# Fitting a minibinder to a bacterial blue copper domain

The surface this binder covers is mostly loops, with a short stretch of strand. It offers a phenylalanine and an isoleucine to pack against, along with histidines, glutamines and charged side chains. It belongs to a bacterial blue (type 1) copper domain-containing protein.

Target sequence: MKRIWRGIGVLAVAALVASSPVTAQSPELGPTLTIQTFQFRPNPIEVQAGTQVTWINQDDIRHTITSGTPENRDGRFDAPLAGKGAKFTFTFTQPGTYSYFCDRHQHMRGQIHVK

Starting minibinder, 73 residues: PSENQVYDYFFKQFQKKMKKLKKKLKQQSQEQQQYLEEQIEQQFKQIMQKLDRMFDRMDEREKRRFIYDFFNQ

Folding the sequences together gives this model.
């Protein structure tokens, strides 16, 4: 039982076996963020660790949800939003402040505060 | 230079217009303020959409020429 908790930092490994009663459960549903008028809304936001966040593109323009900043990319995610109605979903498991931006329109910047 | 310099220029103009509007309209109703803010946002959206689609049709040389001309007029 204690080894399963130490393995949480290895999410791909945690997908091994679900025979344990561990609380590595479905992500909690979190907010839906929109991309509209070349802006992220709402921004910033605060969520609890384990929260699933969904972005929906409402612009008739291609955008991205790219983790980090244009100056310091961190590689956590980089998702295209090809057009209006495109979605991206990500689950934040660790507390911290997570910057993101649109790589096509780099003035578009946001933050997720995970507690 | 990149197209992001042009996007940033118009974003800053949008921010200035919005800030100026909010100062002018502190004495106005919230409905009037929101309506005018939406108009400024729609103008910004239209400019940015046109620029994005225009740059998508350009090669790198054409972009460099456009950006140079844009900032040197």
């Amino acid at each position: 039982m204690k080894r399963i908790w130490r393995g949480i930092g290895v999410l791909a490994v945690a997908a091994l076996v679900a025979s344990s009663p561990v609380t590595a459960q479905s992500p909690e549903l979190g907010p839906t963020l929109t991309i509209q008028t070349f802006q992220f809304r709402p921004n910033p936001i605060e969520v609890q660790a384990g929260t699933q966040v969904t972005w929906i593109n409402q612009d008739d323009i291609r955008h991205t949800i790219t983790s980090g900043t244009p100056e310091n990319r961190d590689g956590r995610f980089d998702a295209p939003l090809a057009g209006k109605g495109a979605k991206f979903t990500f689950t934040f498991t660790q507390p911290g402040t997570y910057s993101y931006f649109c790589d096509r329109h780099q003035h578009m910047r946001g933050q997720i505060h995970v507690k | 230079p990149s197209e992001n310099q042009v996007y940033d220029y118009f974003f800053k103009q949008f921010q200035k217009k919005m800030k100026k509007l909010k100062k002018k309209l502190k004495q106005q109703s919230q409905e009037q303020q929101q309506y005018l803010e939406e108009q400024i946002e729609q103008q910004f959206k239209q400019i940015m959409q046109k620029l994005d689609r225009m740059f998508d049709r350009m090669d790198e040389r054409e972009k460099r020429r456009f950006i140079y001309d844009f900032f040197n007029q």

All structures and binding effects here are computed, so treat them as plausible guesses rather than measurements.

The binder's first helix lies along target His105, Gln106, His107 and Gln39. Its second covers target Phe38 and Ile61, with salt bridges on either side. Each mutant is made from the current lead, the best design so far, and every replacement is in the binder.

1. In our computational screen, histidine in place of Asn4 with leucine in place of Phe14 is predicted to weaken binding greatly. His4 still touches target Gln106 but loses the hydrogen bond to its backbone, while Leu14 hardly reaches target Gln39. Either loss could matter.

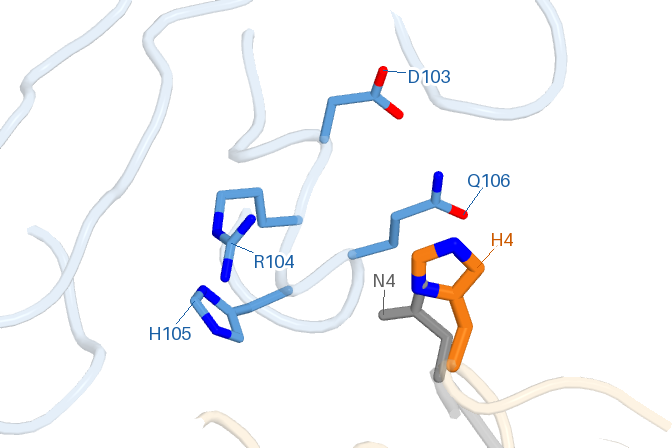
Histidine in place of Asn4 near target Gln106, with the old side chain gray, the new one orange and target residues blue. Dashes in these pictures mark polar contacts in a single prediction; the discussion ignores those that don't recur across predictions.

2. Our model suggests that glutamine in place of Lys12 with serine in place of Asp52 enhances recognition of the target. Position 12 makes no lasting contact. Ser52 gives up a salt bridge to target Arg104 but still rests on target Ile61 and hydrogen-bonds to target His105. A small, neutral group may sit more comfortably beside isoleucine than a charge does. This becomes the current lead.

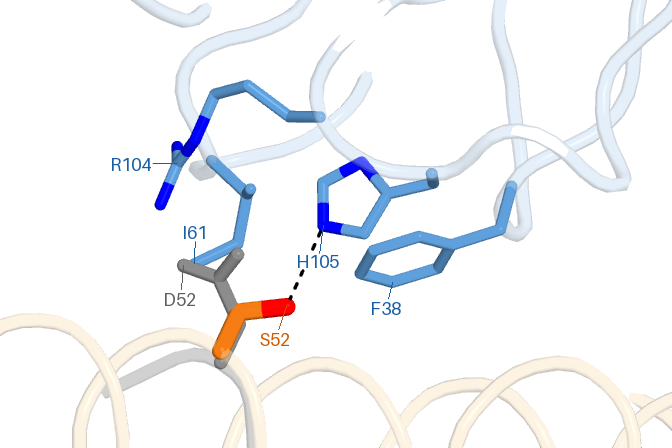
Serine in place of Asp52, with target Phe38, Ile61, Arg104 and His105.

3. With leucine in place of Gln49 and valine in place of Ser52, the mutant is expected to bind far less strongly than the current lead. Both new side chains meet target Phe38 and Ile61, but valine has no hydroxyl to bond with target His105. Binder Arg53 also loses its hold on target Asp60 and Ile61.

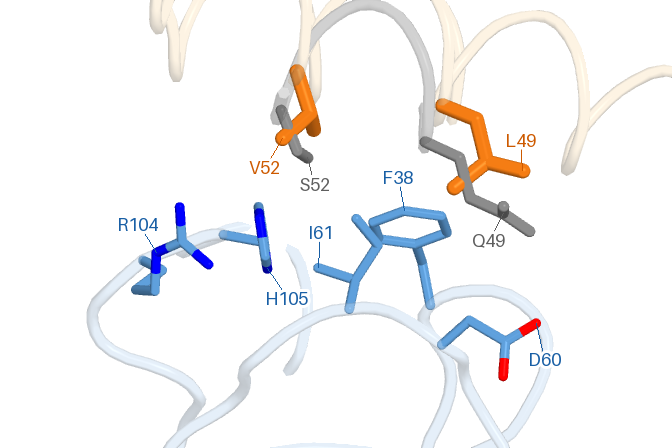
Leucine in place of Gln49 and valine in place of Ser52, near target Phe38, Ile61 and His105.

4. According to the prediction, tyrosine in place of Phe14 with threonine in place of Lys45 leaves the binder about as good at holding the target. Tyr14 trades packing against target Gln39 for a hydrogen bond, and Thr45 touches target Phe38 as well as Thr37. Neither replacement is kept.

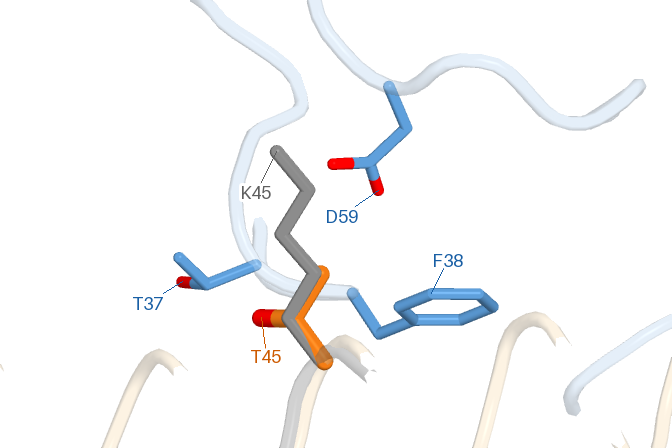
Threonine in place of Lys45, beside target Thr37, Phe38 and Asp59.

5. Valine in place of Tyr7 with alanine in place of Asp8 is predicted to weaken binding. Valine still meets target His105, though probably less snugly than an aromatic ring, and position 8 loses its faint contact with target His107. As the binder shifts, its Glu41 also parts from target Arg41.

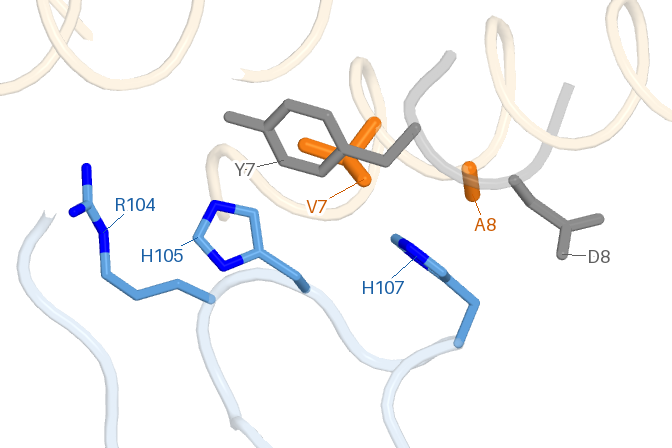
Valine in place of Tyr7 and alanine in place of Asp8, near target His105 and His107.

6. Our model suggests that histidine in place of Tyr7 with asparagine in place of Gln49 severely hinders recognition. His7 stays against target His105, while the shorter Asn49 keeps target Phe38 but loses Ile61. Links to target Arg41 and the Asp60 backbone break too, so the damage may be widely spread.

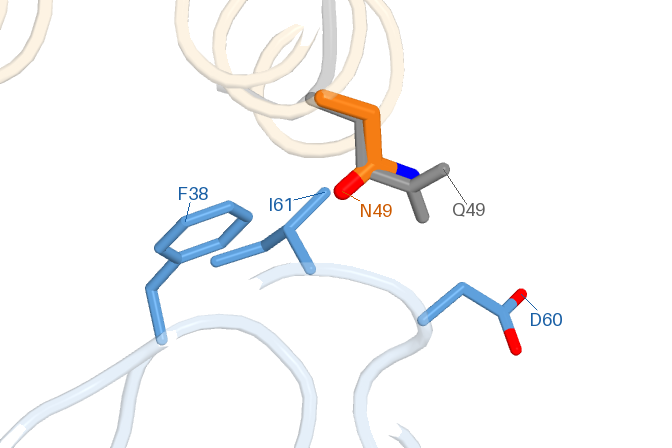
Asparagine in place of Gln49, with target Phe38, Asp60 and Ile61.

7. With threonine in place of Asp8 and leucine in place of Phe11, modelled binding is weaker than the current lead's. Position 8 still grazes target His107, and position 11 still leans on it. The contacts give no clear reason, though a flat ring may suit histidine better than branched leucine.

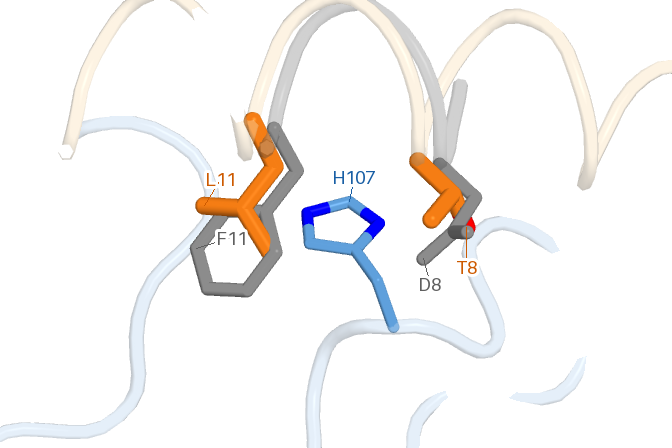
Threonine in place of Asp8 and leucine in place of Phe11, beside target His107.

8. According to the prediction, histidine in place of Ser52 with tyrosine in place of Asp56 makes the binder much worse at holding the target. His52 preserves serine's contacts, but Tyr56 only brushes target Arg104, where aspartate forms a salt bridge. The lost charge pair and the added bulk are both plausible causes.

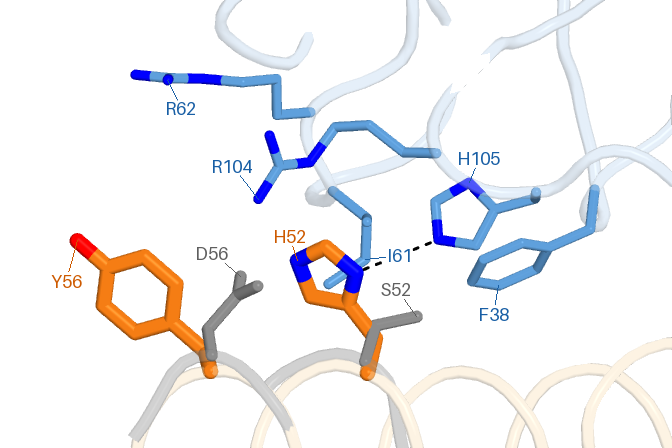
Histidine in place of Ser52 and tyrosine in place of Asp56, near target Ile61, Arg104 and His105.

9. In our screen, serine in place of Phe44 with arginine in place of Met48 is predicted to weaken binding sharply. Both original side chains lie against target Phe38, and polar substitutes presumably spoil that hydrophobic cluster. The mutant cannot be placed reliably on the target, so its contacts are unknown.

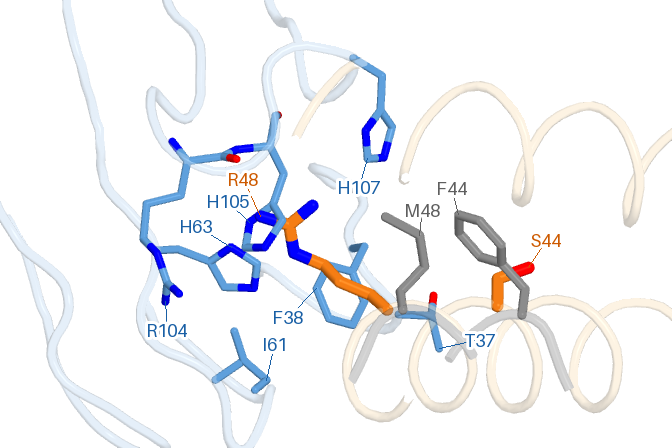
Serine in place of Phe44 and arginine in place of Met48, laid onto the earlier design's pose near target Phe38 and His107.

10. Our model suggests that tyrosine in place of Phe14 with glutamate in place of Gln49 has little effect on recognition. Tyr14 adds a hydrogen bond to its contact with target Gln39. Glutamate, shaped much like glutamine, still reaches target Phe38 and Ile61. The current lead stays.

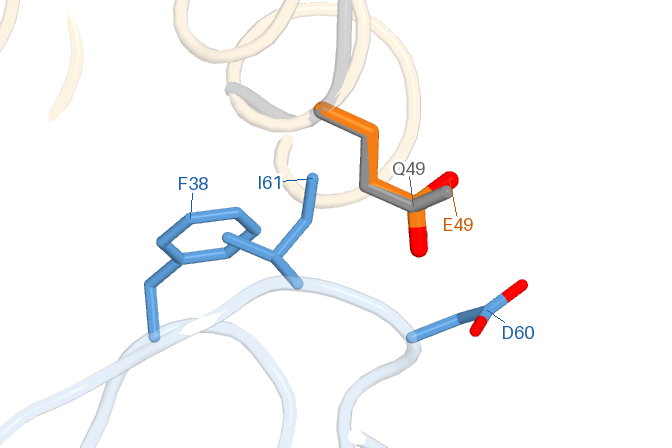
Glutamate in place of Gln49, with target Phe38, Asp60 and Ile61.

11. With serine in place of Gln28 and threonine in place of Gln49, the mutant is expected to bind more strongly than the current lead. Position 28 is in a loop with no regular target contact. Thr49 keeps both target Phe38 and Ile61, perhaps with less flexibility to lose on binding, although the loop change could also contribute. Both replacements carry forward.

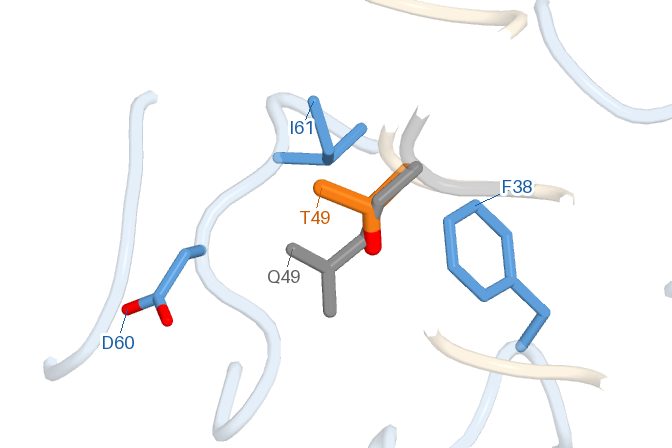
Threonine in place of Gln49, with target Phe38, Asp60 and Ile61.

12. According to the prediction, threonine in place of Phe44 with lysine in place of Arg53 makes the binder worse at holding the target. Thr44 no longer reaches target Phe38. Lys53 forms a salt bridge with target Asp60 instead of bonding to its backbone, which may not make up for the missing ring.

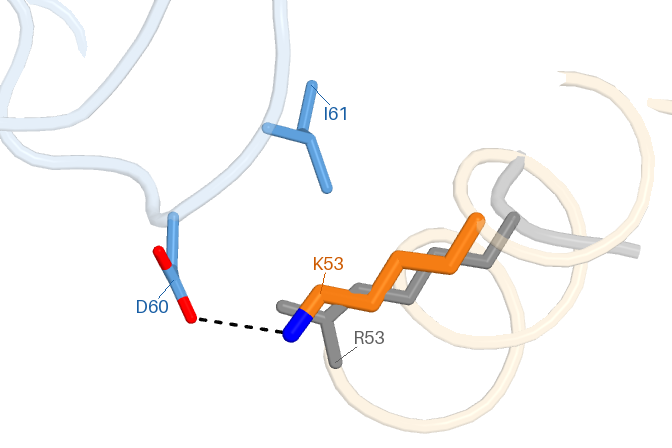
Lysine in place of Arg53, beside target Asp60 and Ile61.

13. Glutamine in place of Phe11 with leucine in place of Phe14 is predicted to weaken binding. Gln11 gains a hydrogen bond to target His107, but Leu14 loses target Gln39, and binder Phe44 and Thr49 slip off target Phe38. The first helix's rings may help seat the whole binder.

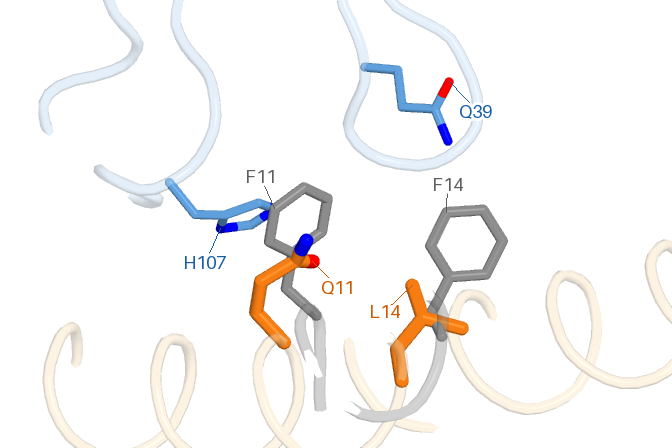
Glutamine in place of Phe11 and leucine in place of Phe14, with target Gln39 and His107.

14. Our model suggests that glutamine in place of Asn4 with tyrosine in place of Phe11 leaves recognition about the same. Both preserve the local chemistry: an amide still bonds to the backbone of target Gln106, and a ring still rests on target His107. Neither is adopted.

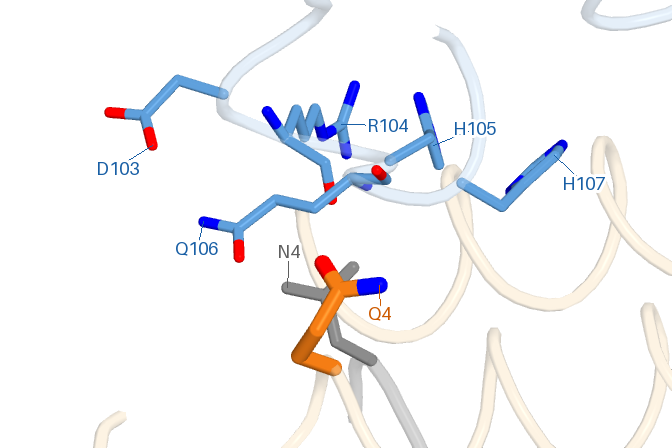
Glutamine in place of Asn4, near target His105, Gln106 and His107.

15. With tryptophan in place of Tyr7 and tyrosine in place of Glu41, computed binding is far weaker than the current lead's. Trp7 keeps target His105 and adds a hydrogen bond to the backbone of target Arg104. However, neutral Tyr41 forfeits the salt bridge with target Arg41, and packing around target Phe38 thins.

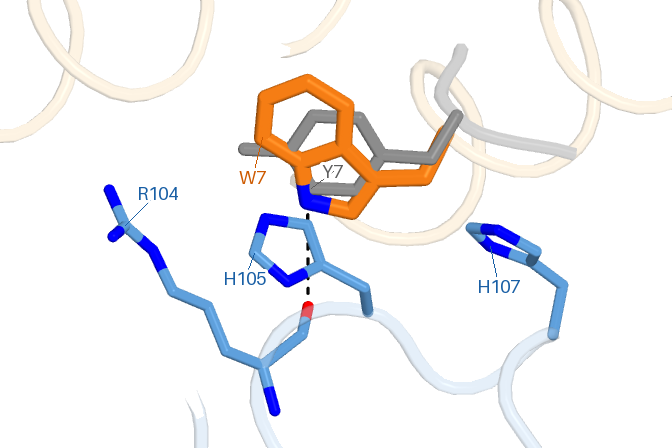
Tryptophan in place of Tyr7, with target Arg104, His105 and His107.

16. According to the prediction, glycine in place of Gln27 with aspartate in place of Glu41 makes the binder better at holding the target. Loop position 27 stays off the interface. Asp41 retains the salt bridge to target Arg41, adding contact with target Thr37 and a hydrogen bond to target Gln39. The shorter acid may let the helix settle closer, as binder Phe44 now reaches target His107. This mutant becomes the current lead.

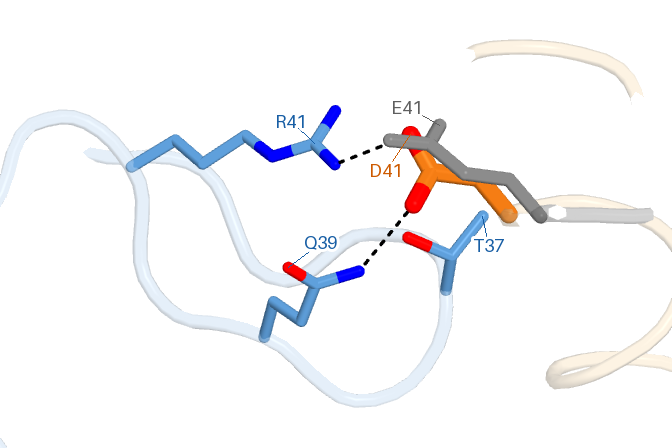
Aspartate in place of Glu41, with target Thr37, Gln39 and Arg41.

17. Histidine in place of Phe10 with tyrosine in place of Phe14 is predicted to weaken binding greatly. The binder takes up a different position, and residue 14 leaves target Gln39. Since Tyr14 is tolerated in earlier mutants, suspicion falls on position 10, which has no steady partner on the target but may support the binder's fold.

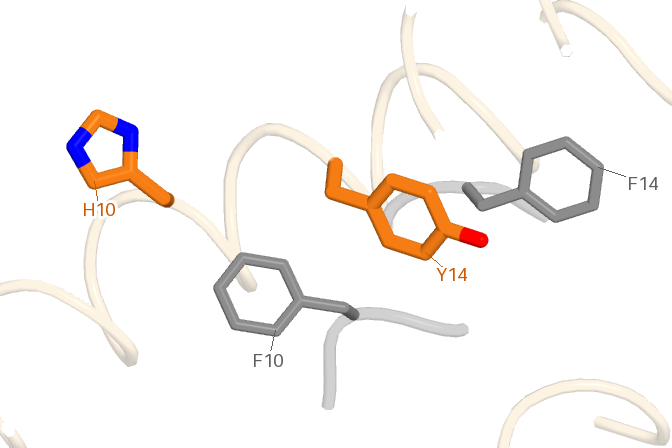
Histidine in place of Phe10 and tyrosine in place of Phe14, with the old binder laid onto the new pose.

18. Our model suggests that glutamine in place of Asn4 with threonine in place of Lys45 hinders recognition. Gln4 keeps target Gln106, and Thr45 keeps target Thr37 and Phe38, but binder Phe14 and Phe44 lose target Gln39 and Phe38, respectively. Each replacement appears earlier in a neutral pair, so context seems to matter.

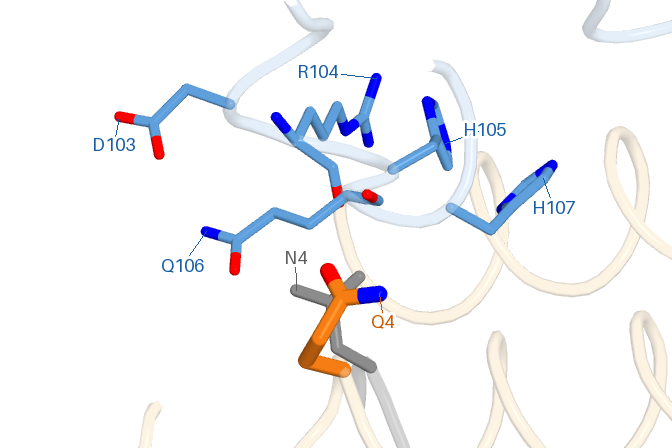
Glutamine in place of Asn4, near target His105, Gln106 and His107.

19. With glutamine in place of Lys16 and valine in place of Leu21, the mutant is expected to bind about as strongly as the current lead. Both positions are on the first helix and off the interface, before and after. The replacements are not kept.

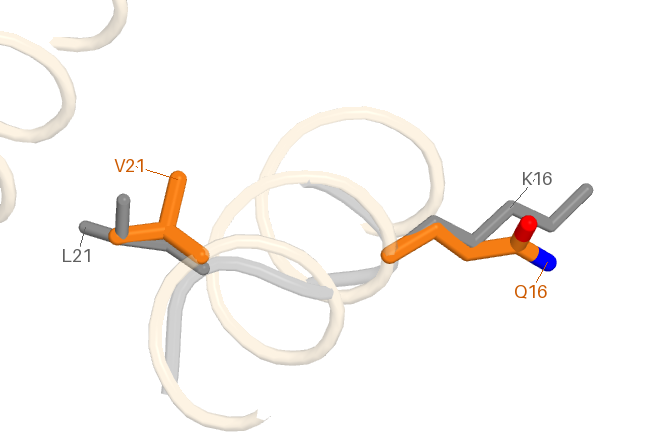
Glutamine in place of Lys16 and valine in place of Leu21, with no target residue close enough to show.

The best design is mutant 16, which carries Gln12, Gly27, Ser28, Asp41, Thr49 and Ser52. It is predicted to bind far better than the start, with a confidently modelled interface.

Final sequence: PSENQVYDYFFQQFQKKMKKLKKKLKGSSQEQQQYLEEQIDQQFKQIMTKLSRMFDRMDEREKRRFIYDFFNQ

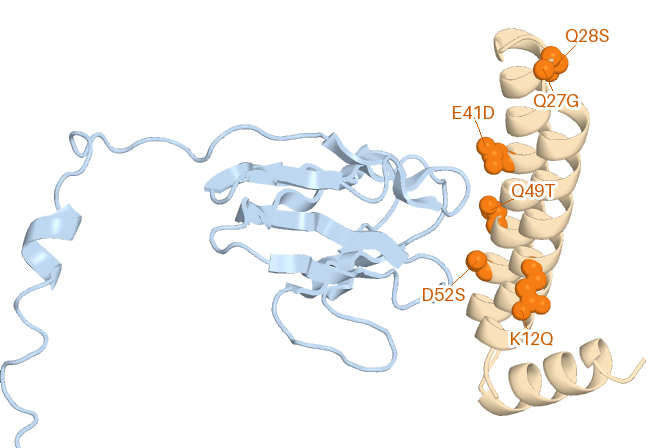
The final complex, with the target pale blue, the binder pale orange and side chains that differ from the start as orange spheres.

The predictions favor a binder that covers target Phe38 with large hydrophobic side chains, here Phe44 and Met48. Beside them they favor compact hydroxyl residues: Thr49 against target Phe38 and Ile61, and Ser52 bonded to target His105. Acids flank this patch, with binder Asp41 facing target Arg41 and binder Asp56 facing target Arg104. On the first helix, they prefer asparagine at position 4 for the backbone of target Gln106, and aromatic rings at 7, 11 and 14 for target His105, His107 and Gln39.

They argue against polar residues at binder positions 44 and 48, removing the acids at 41 and 56, valine or histidine at 52, and shrinking the first helix's aromatic side chains. Because the replacements come in pairs, each preference remains an inference.